Substitutions in an antibody Fv modelled against a Neisseriaceae dioxygenase

The target was a dioxygenase from Neisseriaceae, possibly a single domain of it: MSELTDYFRNEAPGAAAETLDFWLHECSLDEAPTAVEVAEWQAVFAARGGKFLRLAEQCRQWLAEEGA

The starting binder was an antibody Fv with these heavy and light variable domains: VH: EVQLVESGGGLVQPGGSLRLSCAASGFTDSSPSMHWVRQAPGKGLEWVAYIGSTGRLLSYADSVKGRFTISADTSKNTAYLQMNSLRAEDTAVYYCARGSERSTLYPAYWGQGTLVTVSS VL: DIQMTQSPSSLSASVGDRVTITCRASQSIFNYLAWYQQKPGKAPKLLIYSASSLQSGVPSRFSGSRSGTDFTLTISSLQPEDFATYYCQQTLTPRRTFGQGTKVEIK

Computed backbone of the complex, before any changes:
Amino acid sequence: MSELTDYFRNEAPGAAAETLDFWLHECSLDEAPTAVEVAEWQAVFAARGGKFLRLAEQCRQWLAEEGA
Amino acid sequence: EVQLVESGGGLVQPGGSLRLSCAASGFTDSSPSMHWVRQAPGKGLEWVAYIGSTGRLLSYADSVKGRFTISADTSKNTAYLQMNSLRAEDTAVYYCARGSERSTLYPAYWGQGTLVTVSS
Amino acid sequence: DIQMTQSPSSLSASVGDRVTITCRASQSIFNYLAWYQQKPGKAPKLLIYSASSLQSGVPSRFSGSRSGTDFTLTISSLQPEDFATYYCQQTLTPRRTFGQGTKVEIK
Repeated sequence: MSELTDYFRNEAPGAAAETLDFWLHECSLDEAPTAVEVAEWQAVFAARGGKFLRLAEQCRQWLAEEGA
Repeated sequence: EVQLVESGGGLVQPGGSLRLSCAASGFTDSSPSMHWVRQAPGKGLEWVAYIGSTGRLLSYADSVKGRFTISADTSKNTAYLQMNSLRAEDTAVYYCARGSERSTLYPAYWGQGTLVTVSS
Repeated sequence: DIQMTQSPSSLSASVGDRVTITCRASQSIFNYLAWYQQKPGKAPKLLIYSASSLQSGVPSRFSGSRSGTDFTLTISSLQPEDFATYYCQQTLTPRRTFGQGTKVEIK
């Protein structure tokens, strides 16, 4: 839980974007993050602001699809 | 039986180009998800590039970014590495590697490698 | 990039010895780490995934552990077939960086 959240809290926008895309869309279902984890990432990105707001929106969209 | 087979290596002059192929067979998925990893003679493993299963996520090592392009043709179960503007330091054995559909984080399947030599 | 610093670069040991190889990540990667064995002229072989999980078909003398950002591969009783080079690899990010490798030579 805290390991990817800590990474996203500290990483540059480009590297964070690649890593987020992998975990939201490329890993297997057995490896997929939980909605709780993705909500934590969304909050981190929203707090960082700027270029990270697009990443927060990606998290929001994923959570909306998972909830539906 | 699952298998990865690299091809397309050879001798090329600096500034030249080569295209490597990685043909996959025996896998139950058609995923184009693949890594390229290289190893210079007598040196360690260096990750080079990644292509995700949808072909959308592409990632490159800084040492090759702008010169190499990874791609895939799912109809042929084949991934490619287009290498342009080759340099002597690109001399290496190039491996392709992938995980399974259930375990994409840890590449368990590797090809035999194909040698690329960049020399005047 | 997440850097993986592996040590030692080489070691010599006798059959039956306990061998330890360490790998340190430049930042937290939790348990997203793999260990590979590579014999001369062969492709790498996955030994350990998720820092401590043994890949199918790998002998139980191999084990992995994590302490913070420090990871250890242990061979409890070195066998002649364990002569090889060992690599760690972080798998937290798509940029799957490797350690520099550790060559294990049998005395």

Residues were numbered sequentially along each chain, not by an antibody scheme. All structures and binding effects described here were computed, not measured.

The site was largely helical, with target F22 and W23 forming an aromatic patch among acidic residues. Heavy CDR-H2 faced target E18, D21, F22 and E26, while CDR-H3 reached target F22, W23, S28, D30 and E31. The light chain covered target E3, L4, Y7 and part of the stretch from E18 to W23. Each variant was made from, and compared with, the best design so far, called the reference.

One would have expected the first variant, heavy S53A/L57I, to bind more tightly than the starting design. In CDR-H2, A53 lost the serine's side-chain hydrogen bond to target E26 but kept the backbone one, and I57 gave up the leucine's packing against target E18, D21, F22 and E26. Meanwhile heavy T54 and R56 settled against E26, with T54 adding a backbone hydrogen bond. These neighbours may have more than repaid the losses. The variant became the reference.

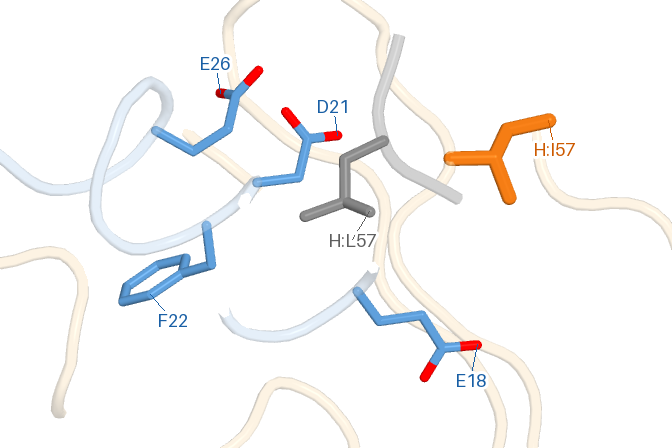
Heavy L57I beside target E18, D21, F22 and E26, with the old side chain gray, the new one orange and target residues blue. In every panel, a dashed line is a polar contact in that particular model; the description keeps to bonds found in a majority of the models.

Heavy G52Y/L105Y with light T93Q was predicted to worsen binding greatly. Heavy L105 had rested against target F22, W23 and E31, light T93 had lain against target Y7, and heavy G52 had only grazed target E26. The variant could not be placed reliably on the target. Crowding by the larger side chains was plausible, but there were no dependable new contacts from which to judge.

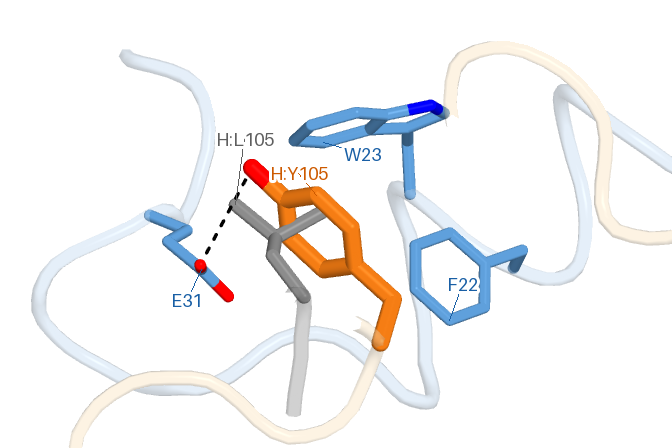
Heavy L105Y with target F22, W23 and E31.

For heavy S33G/A53K, the computed affinity held about steady. K53 kept the backbone hydrogen bond to target E26 and added packing against it, while G33 in CDR-H1 scarcely reached that residue. Heavy Y50 and I57 also gained contacts with E26, but heavy T54 lost its hold there. One set of contacts seemed to have been traded for another, and the reference was retained.

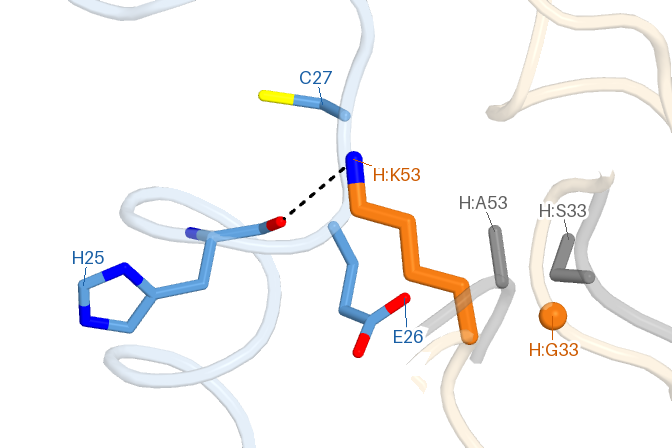
Heavy A53K and S33G near target H25, E26 and C27.

Heavy Y50G with light F30I made the Fv a poorer binder in the model. Glycine removed the ring that had rested on target F22. In CDR-L1, I30 preserved the contact with target E3 and added one with target L4. Uncovering F22 was the likelier cost, although the two substitutions were not tested separately.

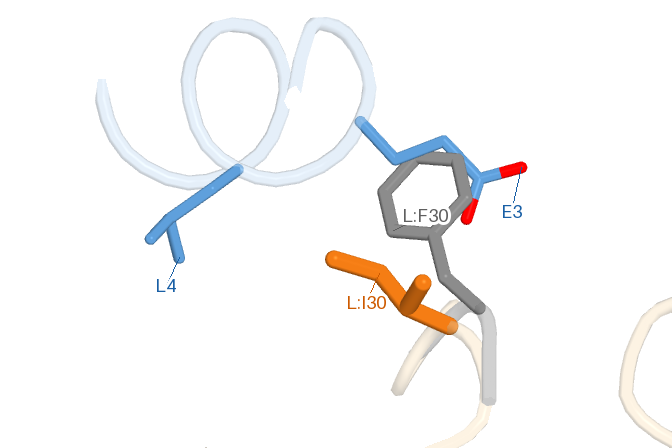
Light F30I with target E3 and L4.

The heavy R56K/R102K variant would have been expected to bind far more weakly. R56 had formed salt bridges with target D21 and E26, and R102 in CDR-H3 had formed one with target D30. Neither lysine reproduced them, though K102 kept the backbone hydrogen bond to target S28. Charge alone was apparently insufficient: arginine reaches farther, and its flat guanidinium group can offer a carboxylate two hydrogen bonds at once.

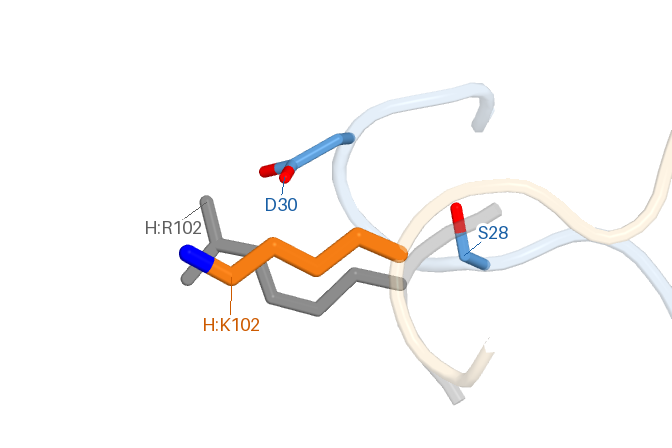
Heavy R102K with target S28 and D30.

Next came heavy T54Q/R102G with light R95V, which sharply worsened predicted binding. Q54 still lay against target E26 but lacked the threonine's side-chain hydrogen bond. G102 lost both the bond to target S28 and the salt bridge to target D30, and V95 lost a salt bridge to target E18. Removing two positive charges probably suited this acidic surface poorly.

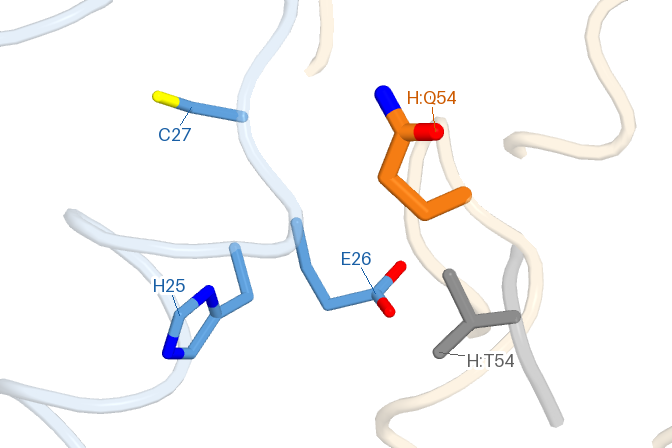
Heavy T54Q near target H25, E26 and C27.

For heavy R102I/L105F, the modelled affinity declined. I102 made neither of the arginine's bonds to target S28 and D30. F105 kept the leucine's packing partners and added target C27, but lost the backbone hydrogen bond to target E31. The broader nonpolar contact apparently did not make up for the polar ones.

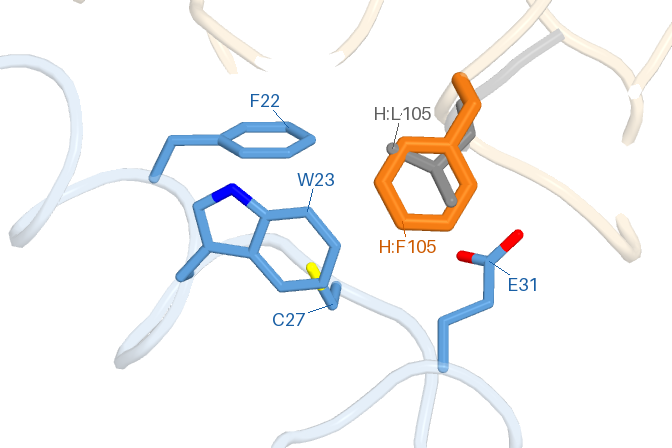
Heavy L105F with target F22, W23, C27 and E31.

Heavy L105V with light F30L/P94G made the Fv bind much worse by prediction. All three substitutions shrank side chains that had touched the target: L105 at target F22, W23 and E31, F30 at target E3, and P94 at target E18 and T19. No dependable binding arrangement emerged. Lost packing and a more flexible CDR-L3 were possible causes, but could not be told apart.

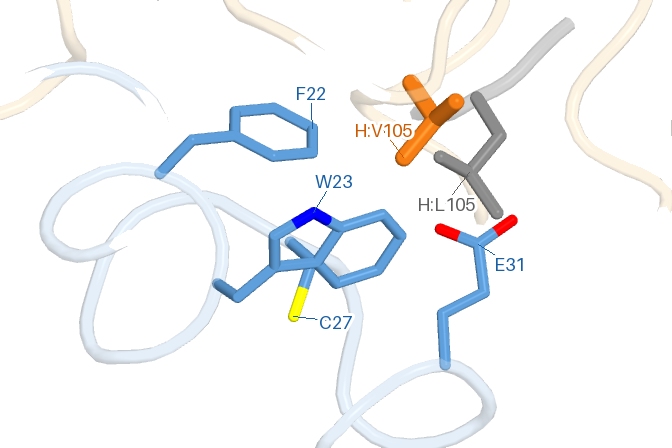
Heavy L105V with target F22, W23, C27 and E31.

One would have expected heavy A53K/I57L with light T91V to bind more tightly. The restored L57 again packed against target E18, D21, F22 and E26. K53 lay along E26 and added a hydrogen bond to the backbone of target C27, where a helix gives way to a loop. Light V91, like the threonine, only brushed target W23, and heavy R56 lost its salt bridges. Since K53 had brought no clear gain alongside S33G, and the leucine had earlier been removed in an improved variant, the benefit probably depended on the combination. This became the reference.

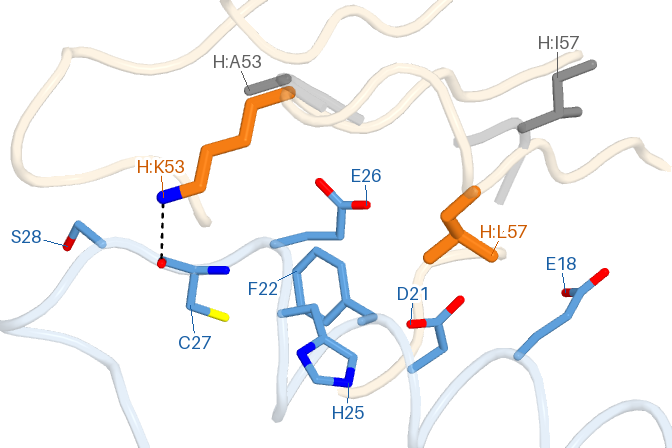
Heavy A53K and I57L with target E18, D21, F22, E26 and C27.

Heavy G52S/S103L greatly worsened computed binding. S52 gained packing and a hydrogen bond with target E26, but the adjacent K53 lost its backbone bond to the same residue. L103 remained as marginal to target E31 as the serine had been. The contacts did not explain so large a decline, though position 52 may have needed glycine's small size or backbone freedom.

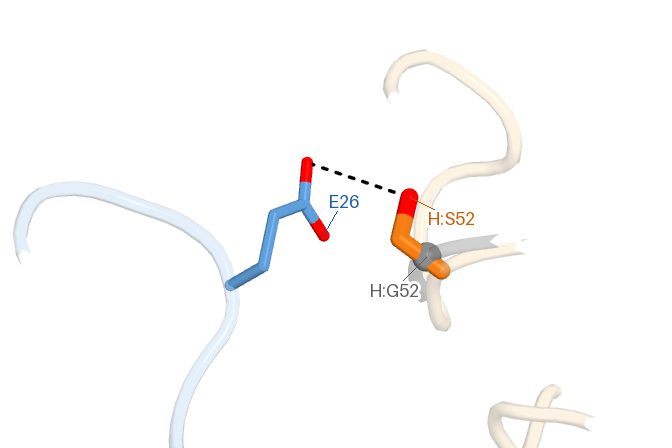
Heavy G52S beside target E26.

For light V91L/P94A, the predicted affinity fell steeply. Proline in CDR-L3 had fitted against target E18, T19 and F22, whereas alanine reached only E18. L91 made no more contact with target W23 than valine had. Light R96 came to lie against F22, but this apparently could not replace the proline's compact, rigid ring.

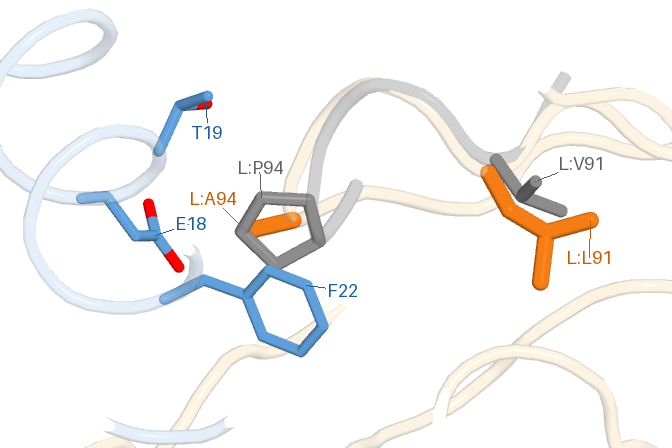
Light P94A and V91L with target E18, T19 and F22.

Heavy L58G with light P94L made the modelled Fv bind worse. L94 retained packing with target E18 and F22 and formed a backbone hydrogen bond to target T19. Heavy position 58 hardly met the target in either form, yet heavy T54 lost its hydrogen bonds to target E26, and heavy K53 its bond to target C27. The glycine may have loosened CDR-H2, so the proline's share of the loss was uncertain.

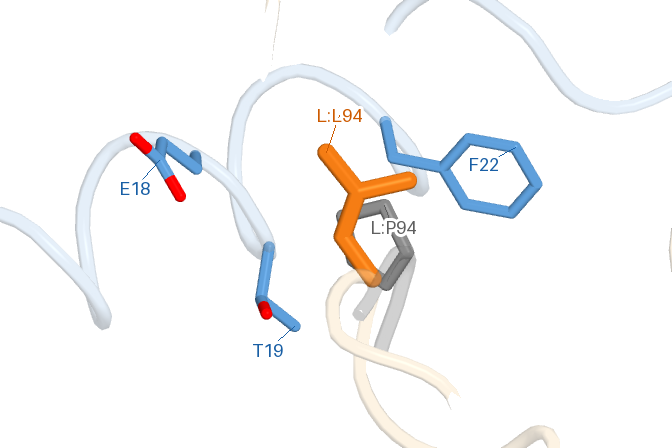
Light P94L with target E18, T19 and F22.

The heavy S59N/R102N variant would have been expected to bind more weakly. N59 preserved the hydrogen bond to target E18, and N102 the backbone bond to target S28. The R102 salt bridge was not evident in the reference in this comparison, so the contacts gave no clear explanation. Losing a positive charge near target D30 could still have mattered.

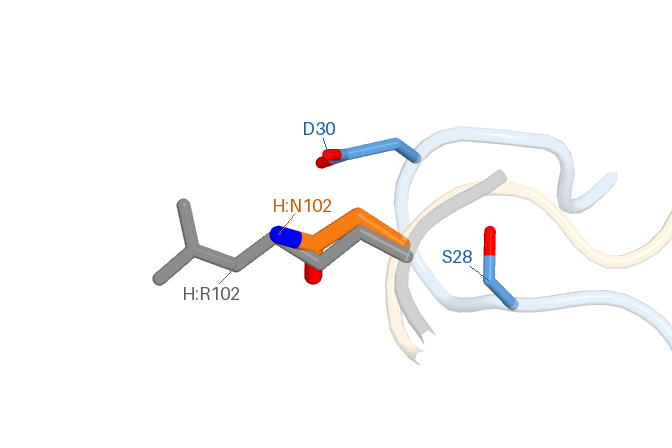
Heavy R102N with target S28 and D30.

Then came heavy S59Y/L105W, which was computed to worsen binding severely. Y59 exchanged the hydrogen bond to target E18 for packing on target E18 and F22 and a bond to the F22 backbone. W105 kept the leucine's contacts, reached target C27 and added a bond to target E31. However, heavy T54 came away from target E26 entirely. The two large rings may have gained their own contacts by disturbing the fit elsewhere.

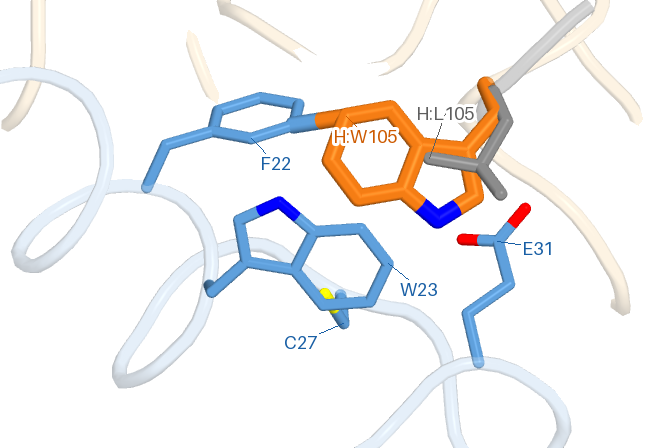
Heavy L105W with target F22, W23, C27 and E31.

For heavy D29S/P107F, the predicted affinity improved. Neither position, in CDR-H1 and CDR-H3 respectively, made a stable contact before or after, and packing on target E31 merely passed from heavy L105 to heavy T104. The explanation was therefore probably indirect: less negative charge opposite an acidic target, better support for CDR-H3, or both. The variant became the reference.

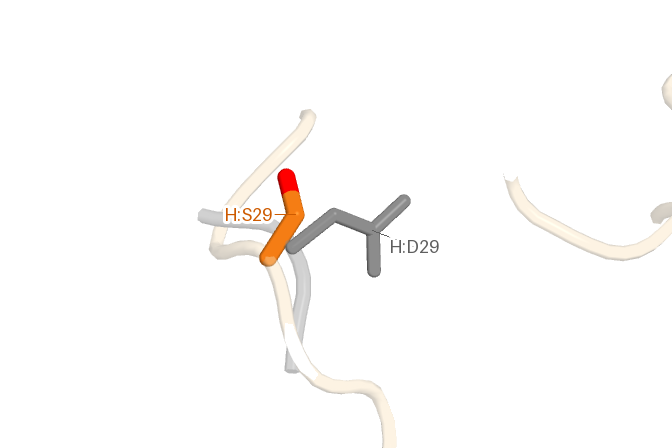
Heavy D29S, with no target residue near enough to be drawn.

Heavy R102F with light S28V made the Fv bind worse in the model. F102 retained the backbone hydrogen bond to target S28 but could not form a salt bridge with target D30. Light V28 lacked the hydroxyl that had bonded to target E3. Each substitution thus appeared to deprive a carboxylate of its partner.

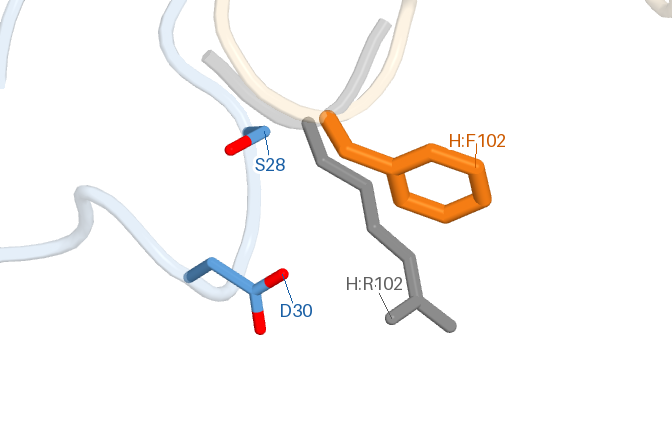
Heavy R102F with target S28 and D30.

One would have expected heavy L57I/R102N to bind more weakly. The β-branched I57 reached target D21 and E26 but no longer E18 or F22, and N102 lost the salt bridge to target D30. Heavy K53 shifted its hydrogen bond from the backbone of target C27 to that of H25, and heavy T54 lost contacts with E26. L57I had been part of an earlier gain, whereas every variant lacking R102 had declined, which made the arginine the stronger suspect.

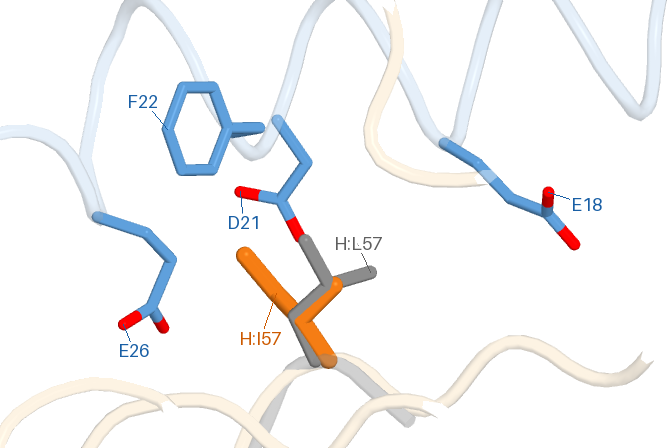
Heavy L57I with target E18, D21, F22 and E26.

Heavy K53Y/L57Y greatly worsened predicted binding. Y53 kept only the backbone hydrogen bond to target E26, losing the lysine's packing and its bond to target C27. Y57 lay against target D21, H25 and E26, away from E18 and F22. The rigid rings seemed to fit this surface less well than the aliphatic chains, and a positive charge was also lost.

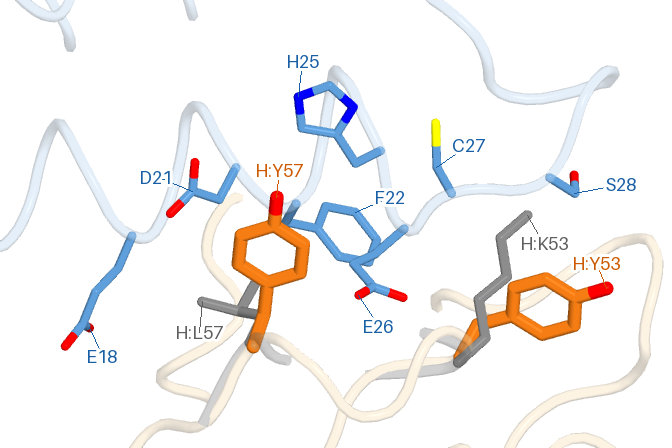
Heavy K53Y and L57Y with target E18, D21, F22, H25, E26 and C27.

The best design overall was therefore the reference established by heavy D29S/P107F: VH: EVQLVESGGGLVQPGGSLRLSCAASGFTSSSPSMHWVRQAPGKGLEWVAYIGKTGRLLSYADSVKGRFTISADTSKNTAYLQMNSLRAEDTAVYYCARGSERSTLYFAYWGQGTLVTVSS VL: DIQMTQSPSSLSASVGDRVTITCRASQSIFNYLAWYQQKPGKAPKLLIYSASSLQSGVPSRFSGSRSGTDFTLTISSLQPEDFATYYCQQVLTPRRTFGQGTKVEIK

It differed from the start by heavy D29S/S53K/P107F and light T91V, with heavy L57 restored. It was predicted to bind far better than the starting Fv, and its interface was modelled with confidence.

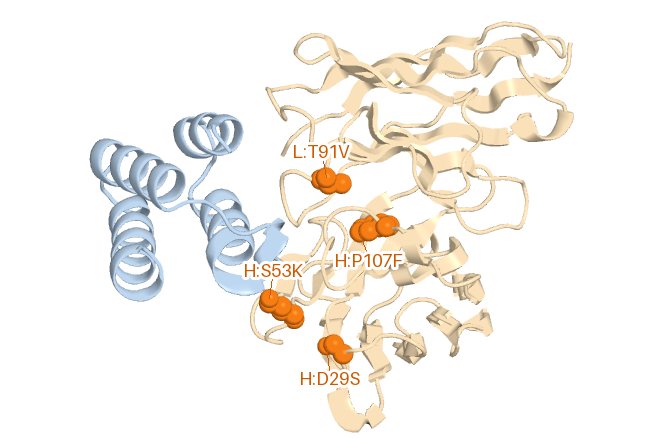
The final complex, with the target pale blue, the binder pale orange and side chains that differ from the start shown as orange spheres.

Because substitutions were always made together, the preferences at single positions remained inferences. The predictions favored close-fitting hydrophobic cover for target F22 and W23, supplied by heavy Y50, L57 and L105 and light Y32, L92 and P94, with light F30 and T93 extending the contact to target E3 and Y7. Around this core they favored positive charges and hydrogen-bond donors: heavy K53 and T54 at target E26, arginine at heavy 102 for target D30, heavy T104 at target E31, and serines at heavy 59 and light 28 for target E18 and E3. They disfavored variants that replaced heavy G52, R102 or L105 or light P94, or that put large aromatic rings at heavy 53, 57 or 59, even when those rings made new contacts.